The starting design is a 68-residue minibinder that lays its third strand alongside a strand of the target, a bacterial AraC-type arabinose-binding/dimerisation domain-containing protein. All structures and outcomes here come from computation, with nothing measured.

Target: MGNSTHQNTKYWLIPEFDNLELFRAKALRFSYARHSHPSYSIGIIEAGVGGNYYQGTTYLAPPKSVIFMNPEEAHTGYSAEELPLTYRMLYPSIDFIQQIAAEVQIDGFPYFRDAVVQNEVLSRSVFSLHAVLEYSQERLEQQSLLVEVLSAILLHHATLKTCSIRLNKEHQAVRLIKEYLPG

Starting design: MPRYEILKAGPVLLISSDGEELILEVENPELLRRFLRRFSEIFPSFRFSDEQIEEIARDFQEVQERSR

This is the structural model for those sequences.
């Protein structure tokens, strides 16, 4: 069974964390069409080099990189250099991130300006979290690490997307409500 | 044309198209529908229609129930 044609993925969801979606892939070779997510995206590269076209720029994410994508921002992805890509992703909801932000006294809408951060310590923290979310049988352990890691991410790697645009409340609020009707 | 096969050893789906194979582990039919809809948007060569997604989810549920 050749690795060049066989790719392993897992997709799951933890309802207790506001339907936190989780994904991992091993030896992925596909190019992703342009797409977006209604959630934040936080991921790591374990093997290969990820390519990501985002906001008019191509980013390369080697191993020990952490990937950040903001809700509803379109992007592509691909396996760069013809190497199979092994990676893990978390997709925390806007509401869940807002709850964590409030706990660390961040008021506003967290925003990631850097799509790729090369940081081995952070990468290991995200990997450990992702593994605990996959394999731990203890929900309290999962929650504690999730809050700890996401809090650190918000404090050190996010800015606030708060601005004078909130002054245009009636116009912007109507548009946001129409765009964020999850169901 | 993508094809699929539900593996008897558990909640695992094999999807193949154009010589590429993807093994997907997913917990239940509701999550499978969510994944396949998103997967179709992200991977055009593995696109499934709404009708196909429902058929796959029903087959998946039957295999999953038999695995209990």
């Amino acid at each position: 069974m050749g690795n060049s044609t066989h790719q392993n993925t897992k997709y799951w969801l933890i309802p207790e964390f506001d339907n936190l979606e989780l994904f991992r892939a091993k030896a992925l070779r596909f190019s992703y069409a342009r797409h977006s997510h209604p959630s934040y995206s936080i991921g790591i590269i374990e093997a290969g080099v990820g390519g990501n076209y985002y906001q008019g720029t191509t980013y390369l994410a080697p191993p020990k990189s952490v990937i950040f994508m903001n809700p509803e921002e379109a992007h592509t992805g691909y396996s760069a250099e013809e190497l199979p890509l092994t990676y893990r992703m978390l997709y925390p909801s806007i509401d869940f991130i807002q709850q964590i932000a409030a706990e660390v006294q961040i008021d506003g809408f967290p925003y990631f300006r850097d799509a790729v951060v090369q940081n081995e310590v952070l990468s290991r923290s995200v990997f450990s979290l992702h593994a605990v979310l996959e394999y731990s049988q203890e929900r309290l352990e999962q929650q504690s690490l999730l809050v700890e890691v996401l809090s650190a991410i918000l404090l050190h790697h996010a800015t606030l997307k708060t601005c004078s645009i909130r002054l245009n409340k009636e116009h912007q609020a109507v548009r946001l409500i129409k765009e964020y009707l999850p169901g | 044309m993508p094809r699929y096969e539900i593996l008897k050893a558990g909640p695992v789906l094999l999807i193949s198209s154009d010589g590429e194979e993807l093994i997907l582990e997913v917990e239940n039919p509701e999550l499978l529908r969510r994944f396949l809809r998103r997967f179709s948007e992200i991977f055009p060569s593995f696109r499934f229609s709404d009708e196909q997604i429902e058929e796959i989810a029903r087959d998946f549920q039957e295999v999953q129930e038999r695995s209990r």

Binder residues 21, 23 and 25 form backbone hydrogen bonds with target Gln7, Thr9 and Tyr11. The binder's first helix rests Leu31 and Phe35 against target Tyr11, while its Arg34 and Arg38 form salt bridges with target Glu21. Further along, binder Ile42, Phe43 and Phe46 meet the target loop running from Phe30 to His35. Every replacement below is made in the binder.

What happens with glutamine in place of Glu20, valine in place of Ile23 and glutamate in place of Pro44?

Prediction: This design comes out ahead, and all three replacements carry forward. Gln20 keeps the contacts with target Gln7 and Phe30. The smaller Val23 preserves the strand pairing but stops packing against target His6 and Asn8, and Glu44 only grazes the target. These contacts do not explain the gain.

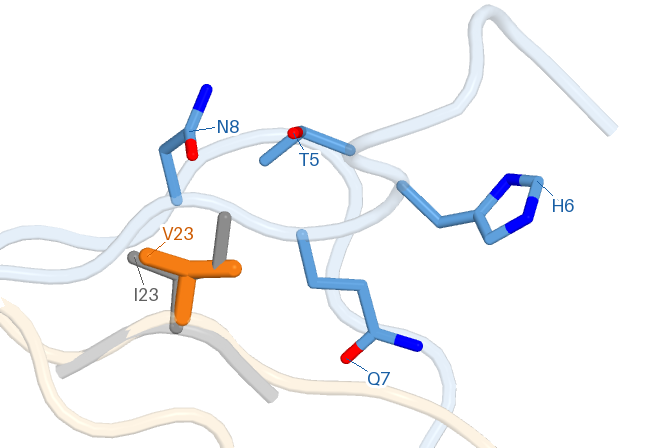
Valine in place of Ile23 near target His6, Gln7 and Asn8, with the old side chain gray, the new one orange and target residues blue. Throughout, dashed lines are the polar contacts of just the one model drawn; a bond that most other predictions lack is treated as absent in the text.

What about lysine in place of Leu24 and leucine in place of Phe43?

Prediction: The calculation strongly disfavors the pair and finds no reliable binding arrangement. Leu24 had packed against target Thr9 and Lys10, and Phe43 against target Phe30 and Tyr32. A positive charge at the nonpolar position 24 is a plausible cause, though it is not tested alone.

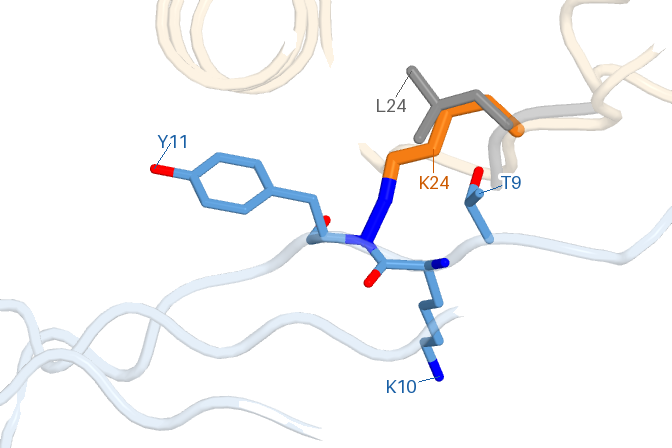
Lysine in place of Leu24, beside target Thr9, Lys10 and Tyr11.

How does the design fare with glutamine in place of Val23, methionine in place of Val26 and glutamate in place of Phe35?

Prediction: It falls far behind the best design so far, with no dependable placement on the target. Val23 had joined the strand pairing, and Val26 had brushed target Tyr11. Phe35 had lain against target Tyr11 and Phe23, an aromatic patch that probably suits a carboxylate poorly.

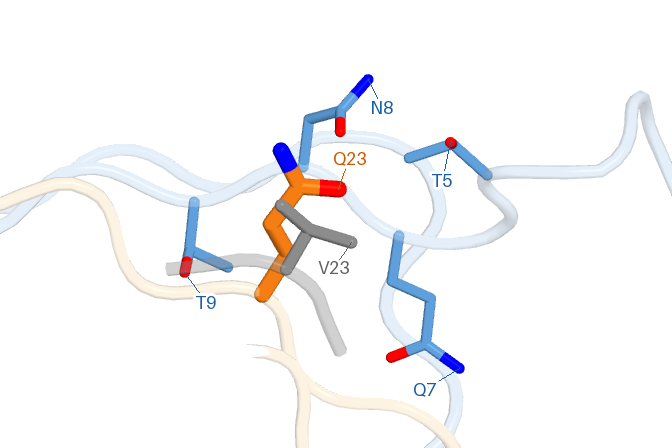
Glutamine in place of Val23, overlaid on the earlier design's pose near target Gln7, Asn8 and Thr9.

What does valine in place of Pro11 do?

Prediction: Predicted affinity increases, and Val11 is kept. Neither residue holds a steady contact with the target. Elsewhere, binder Leu31 gains packing against target Trp12, and binder Arg34 loses a hydrogen bond to target Tyr11. Valine suits a strand better than proline, so it may steady the binder's own second strand.

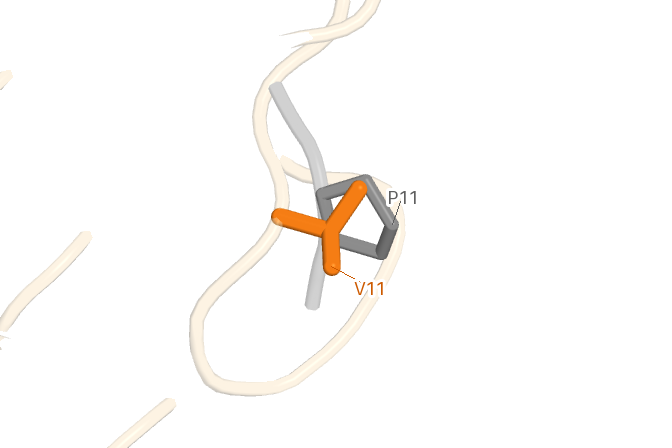
Valine in place of Pro11, with no target residue near enough to draw.

What follows from isoleucine in place of Val23, asparagine in place of Arg38 and aspartate in place of Ile42?

Prediction: The calculation sees little difference, and none is adopted. Ile23 repeats valine's contacts, while Asn38 gives up the salt bridge to target Glu21. Asp42 trades packing against target Tyr32 and His35 for packing against target Ala33 and a hydrogen bond to target Arg34's backbone. Losses and gains may cancel.

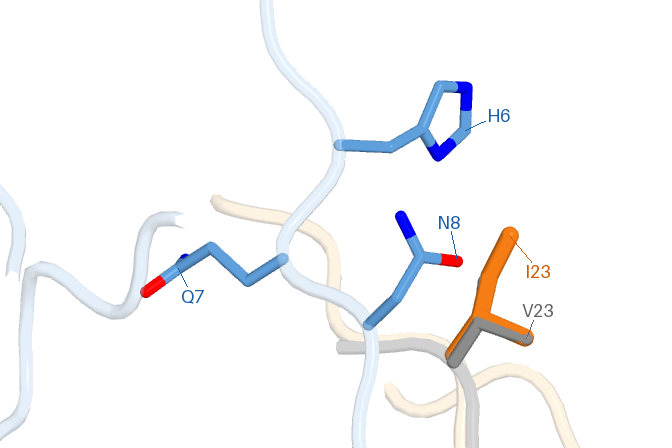
Isoleucine in place of Val23, beside target His6, Gln7 and Asn8.

And leucine in place of Val26, isoleucine in place of Arg34 and arginine in place of Phe43?

Prediction: Predicted binding is about level, so the best design so far stands. Leu26 and Ile34 both still lie against target Tyr11, although the salt bridge from position 34 disappears. Arg43 stays against target Phe30 and Tyr32 and hydrogen bonds to target Ser31's backbone. Binder Phe39 also picks up both of those rings, perhaps compensating.

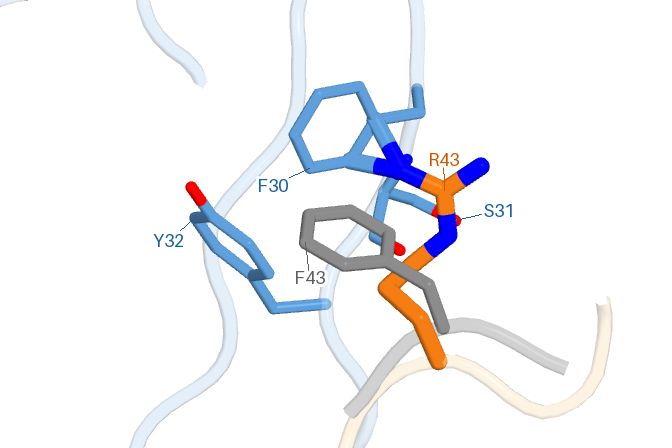
Arginine in place of Phe43, with target Phe30, Ser31 and Tyr32.

Does aspartate in place of Glu27 matter?

Prediction: Predicted affinity is essentially unchanged, and Glu27 stays. The shorter side chain keeps the charge but only skims target Tyr11 and Trp12, whereas glutamate packs against Trp12. That loop contact appears to contribute little.

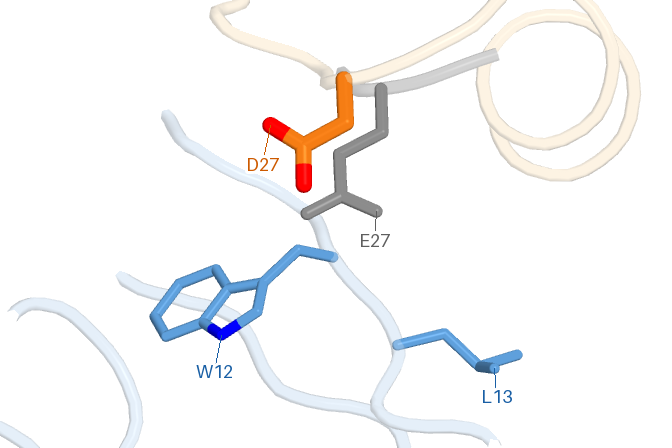
Aspartate in place of Glu27, near target Trp12 and Leu13.

What comes of valine in place of Gln20, glutamine in place of Glu21 and arginine in place of Glu27?

Prediction: The design is inferior by the score and is set aside. Val20 loses the hydrogen bond to target Gln7 and the packing against target Phe30. Gln21 loses its bonds to target His6 and Gln7, and Arg27 leaves target Trp12. Binder Val23 switches backbone partner from target Gln7 to Asn8, suggesting that this end of the strand pairing is disturbed.

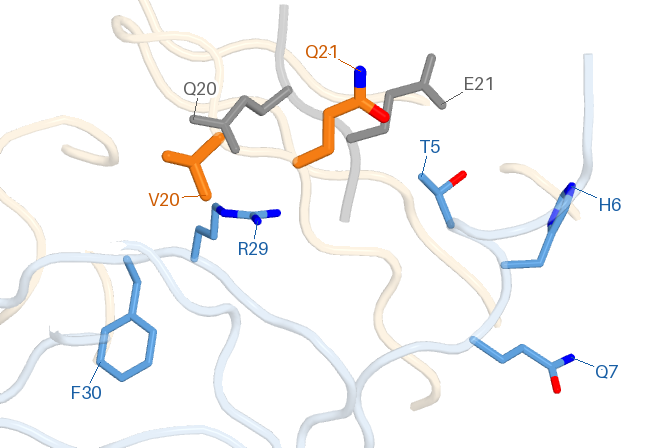
Glutamine in place of Glu21 and valine in place of Gln20, near target His6, Gln7, Arg29 and Phe30.

How about aspartate in place of Glu21, tyrosine in place of Phe35 and glycine in place of Arg38?

Prediction: Together they are predicted to impair binding, and all are dropped. Asp21 still touches target His6 but no longer hydrogen bonds to it or to target Gln7. Tyr35 keeps the aromatic packing and adds a hydrogen bond to target Thr9. Gly38 loses the salt bridge and may loosen the helix, but the cost cannot be pinned on one replacement.

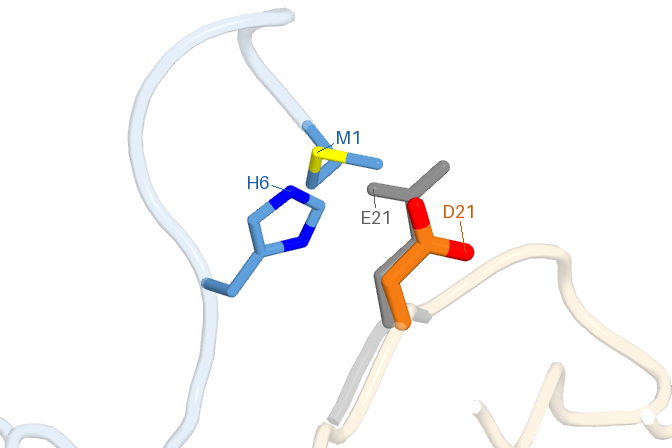
Aspartate in place of Glu21, with target Met1 and His6.

What is the effect of isoleucine in place of Leu31 and isoleucine in place of Phe43?

Prediction: The calculation favors the pair, giving a new best design so far. Ile31 holds target Tyr11 and Leu13 but releases Trp12. Ile43 keeps target Tyr32 while letting go of Phe30 and Ser31, and binder Arg34 now reaches target Leu13. The branched nonpolar side chains may fit better, though the contacts offer no clear reason.

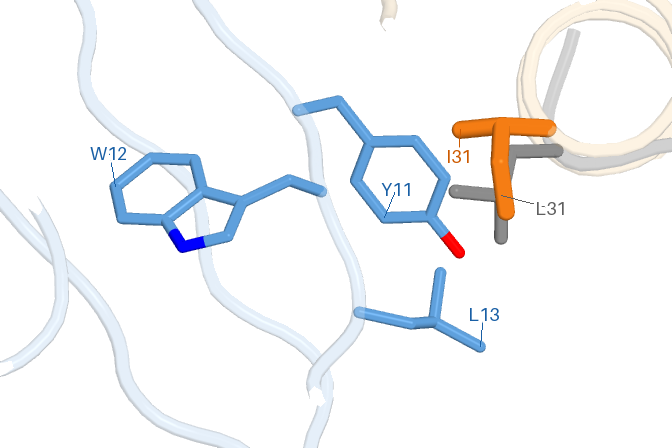
Isoleucine in place of Leu31, against target Tyr11, Trp12 and Leu13.

Does isoleucine in place of Leu22 change anything?

Prediction: The two designs are roughly tied by the score, and Leu22 remains. Ile22 keeps the packing against target Thr9 and adds target Leu28, while binder Val23 gains backbone bonding to target Asn8. Either nonpolar shape seems to serve.

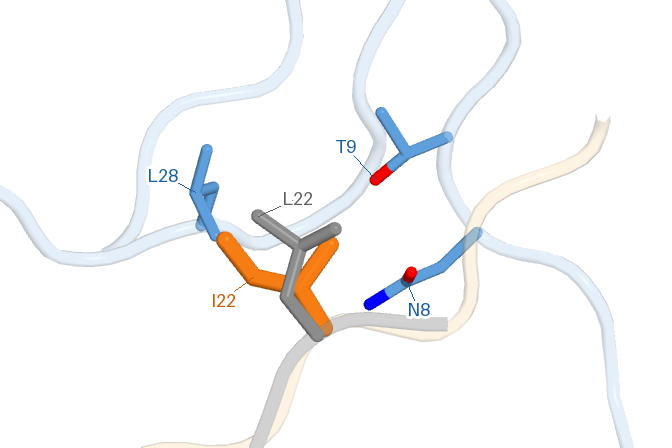
Isoleucine in place of Leu22, near target Asn8, Thr9 and Leu28.

Where do glutamine in place of Ile42 and tyrosine in place of Phe46 leave the design?

Prediction: It comes out behind, and the pair is not retained. Gln42 preserves isoleucine's contacts and adds hydrogen bonds to target His35 and the backbone of target Tyr32. Tyr46 just brushes target Leu28, where Phe46 currently has no steady contact. The interface gives no evident explanation for the decline.

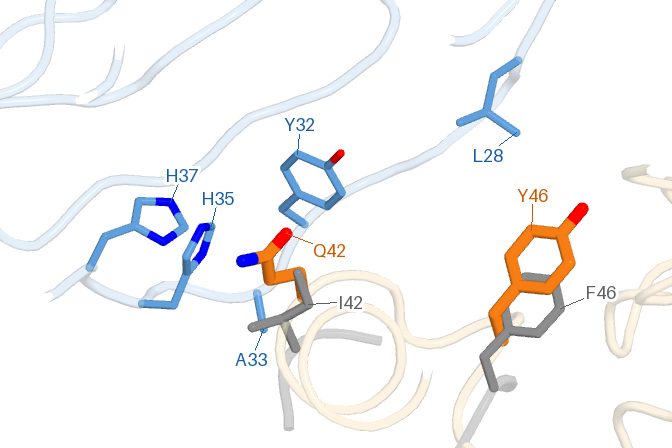
Glutamine in place of Ile42 and tyrosine in place of Phe46, with target Leu28, Tyr32, Ala33 and His35.

What happens with isoleucine in place of Glu25 and phenylalanine in place of Ile31?

Prediction: Predicted affinity decreases sharply, and the modelled complex becomes unreliable. Glu25 had paired with the backbone of target Thr9 and Tyr11 and lain along target Lys10, whose charge isoleucine cannot complement. A ring at 31 may also crowd target Tyr11 and Leu13. Either could be responsible.

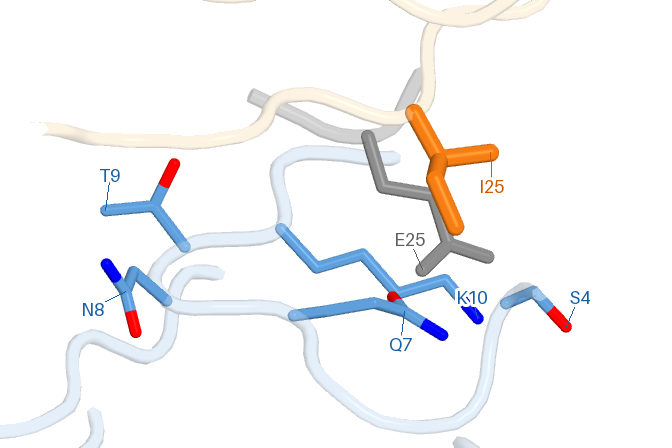
Isoleucine in place of Glu25, near target Asn8, Thr9 and Lys10.

What of glycine in place of Glu21, phenylalanine in place of Leu24 and leucine in place of Phe35?

Prediction: This design is far inferior by the score, and its position on the target is uncertain. Glycine removes the side chain that hydrogen bonds to target His6. Phe24 adds bulk beside target Thr9, while Leu35 takes away the ring lying against target Tyr11 and Phe23. Their separate effects are unknown.

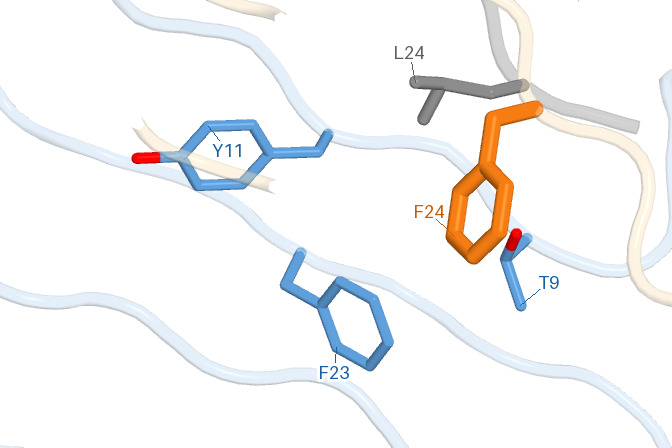
Phenylalanine in place of Leu24, among target Thr9, Tyr11 and Phe23.

How do glycine in place of Ser16 and lysine in place of Arg38 compare?

Prediction: The calculation has no real preference, so the best design so far is unchanged. Position 16 makes no lasting target contact with either residue. Lys38 keeps the positive charge and the salt bridge to target Glu21, which is consistent with the tie.

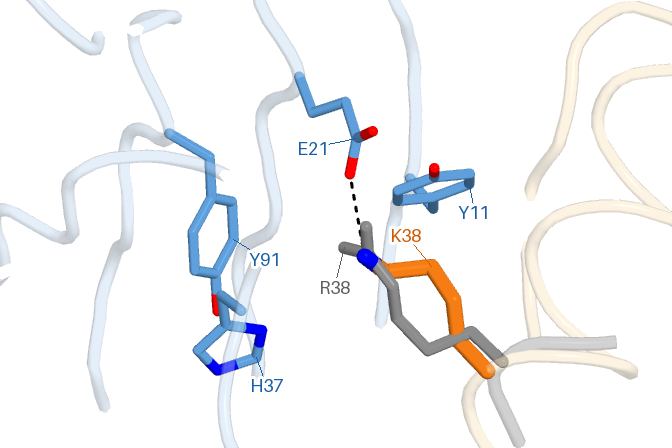
Lysine in place of Arg38, with target Tyr11, Glu21, His37 and Tyr91.

What does glycine in place of Ala57 bring?

Prediction: Predicted binding hardly moves, and Ala57 stays. This position lies in the binder's second helix, with no steady target contact before or after. Any added flexibility seems not to affect the interface.

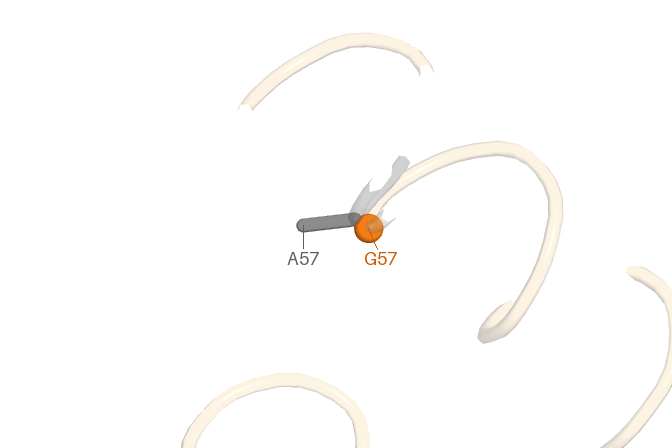
Glycine in place of Ala57, with no target residue close enough to show.

What results from lysine in place of Arg38, glutamine in place of Ile42 and glutamine in place of Arg68?

Prediction: The combination is predicted to improve binding, and all three are kept. Lys38 maintains the salt bridge to target Glu21, Gln42 preserves the contacts with target Tyr32, Ala33 and His35, and position 68 stays clear of the target. Binder Leu22 gains packing against target Leu28 and Phe30, which may help. Lys38 appeared earlier in a level design and Gln42 in a disfavored one, so no single replacement can be credited.

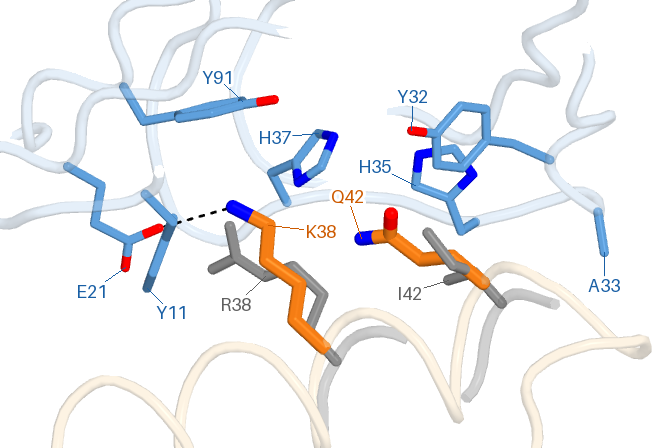
Glutamine in place of Ile42 and lysine in place of Arg38, near target Glu21, Tyr32, Ala33 and His35.

This last design is the best overall, far ahead of the start in the prediction and with a confidently modelled interface. It carries Val11, Gln20, Val23, Ile31, Lys38, Gln42, Ile43, Glu44 and Gln68.

Final design: MPRYEILKAGVVLLISSDGQELVLEVENPEILRRFLRKFSEQIESFRFSDEQIEEIARDFQEVQERSQ

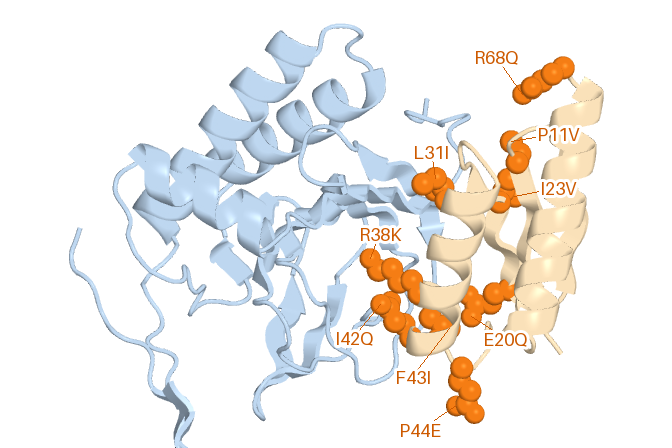
The whole final complex, with the target pale blue, the binder pale orange and side chains that differ from the start as orange spheres.

For this target, the predictions favor a binder strand whose residues 23 and 25 pair with the backbone of target Thr9 and Tyr11. Along it, they favor leucine or isoleucine at 22, valine or isoleucine at 23, leucine at 24, and glutamate at 21 and at 25, the latter beside target Lys10. A strand-friendly valine at 11 helps without touching the target.

On the helix, they favor isoleucine at 31 and phenylalanine at 35 to cover target Tyr11, Leu13 and Phe23. Positive side chains at 34 and 38 complement target Glu21, although each salt bridge is lost in a design that stays level. The target's Phe30 to His35 loop is met by binder Phe39, Gln42, Ile43 and Phe46, with room for polar side chains at 42 and 43.

The predictions weigh against charge or an aromatic ring at 24, replacing Glu21 or Phe35, and combining isoleucine at 25 with phenylalanine at 31. Each of these warnings comes from designs with several replacements, so it is less certain for any one position.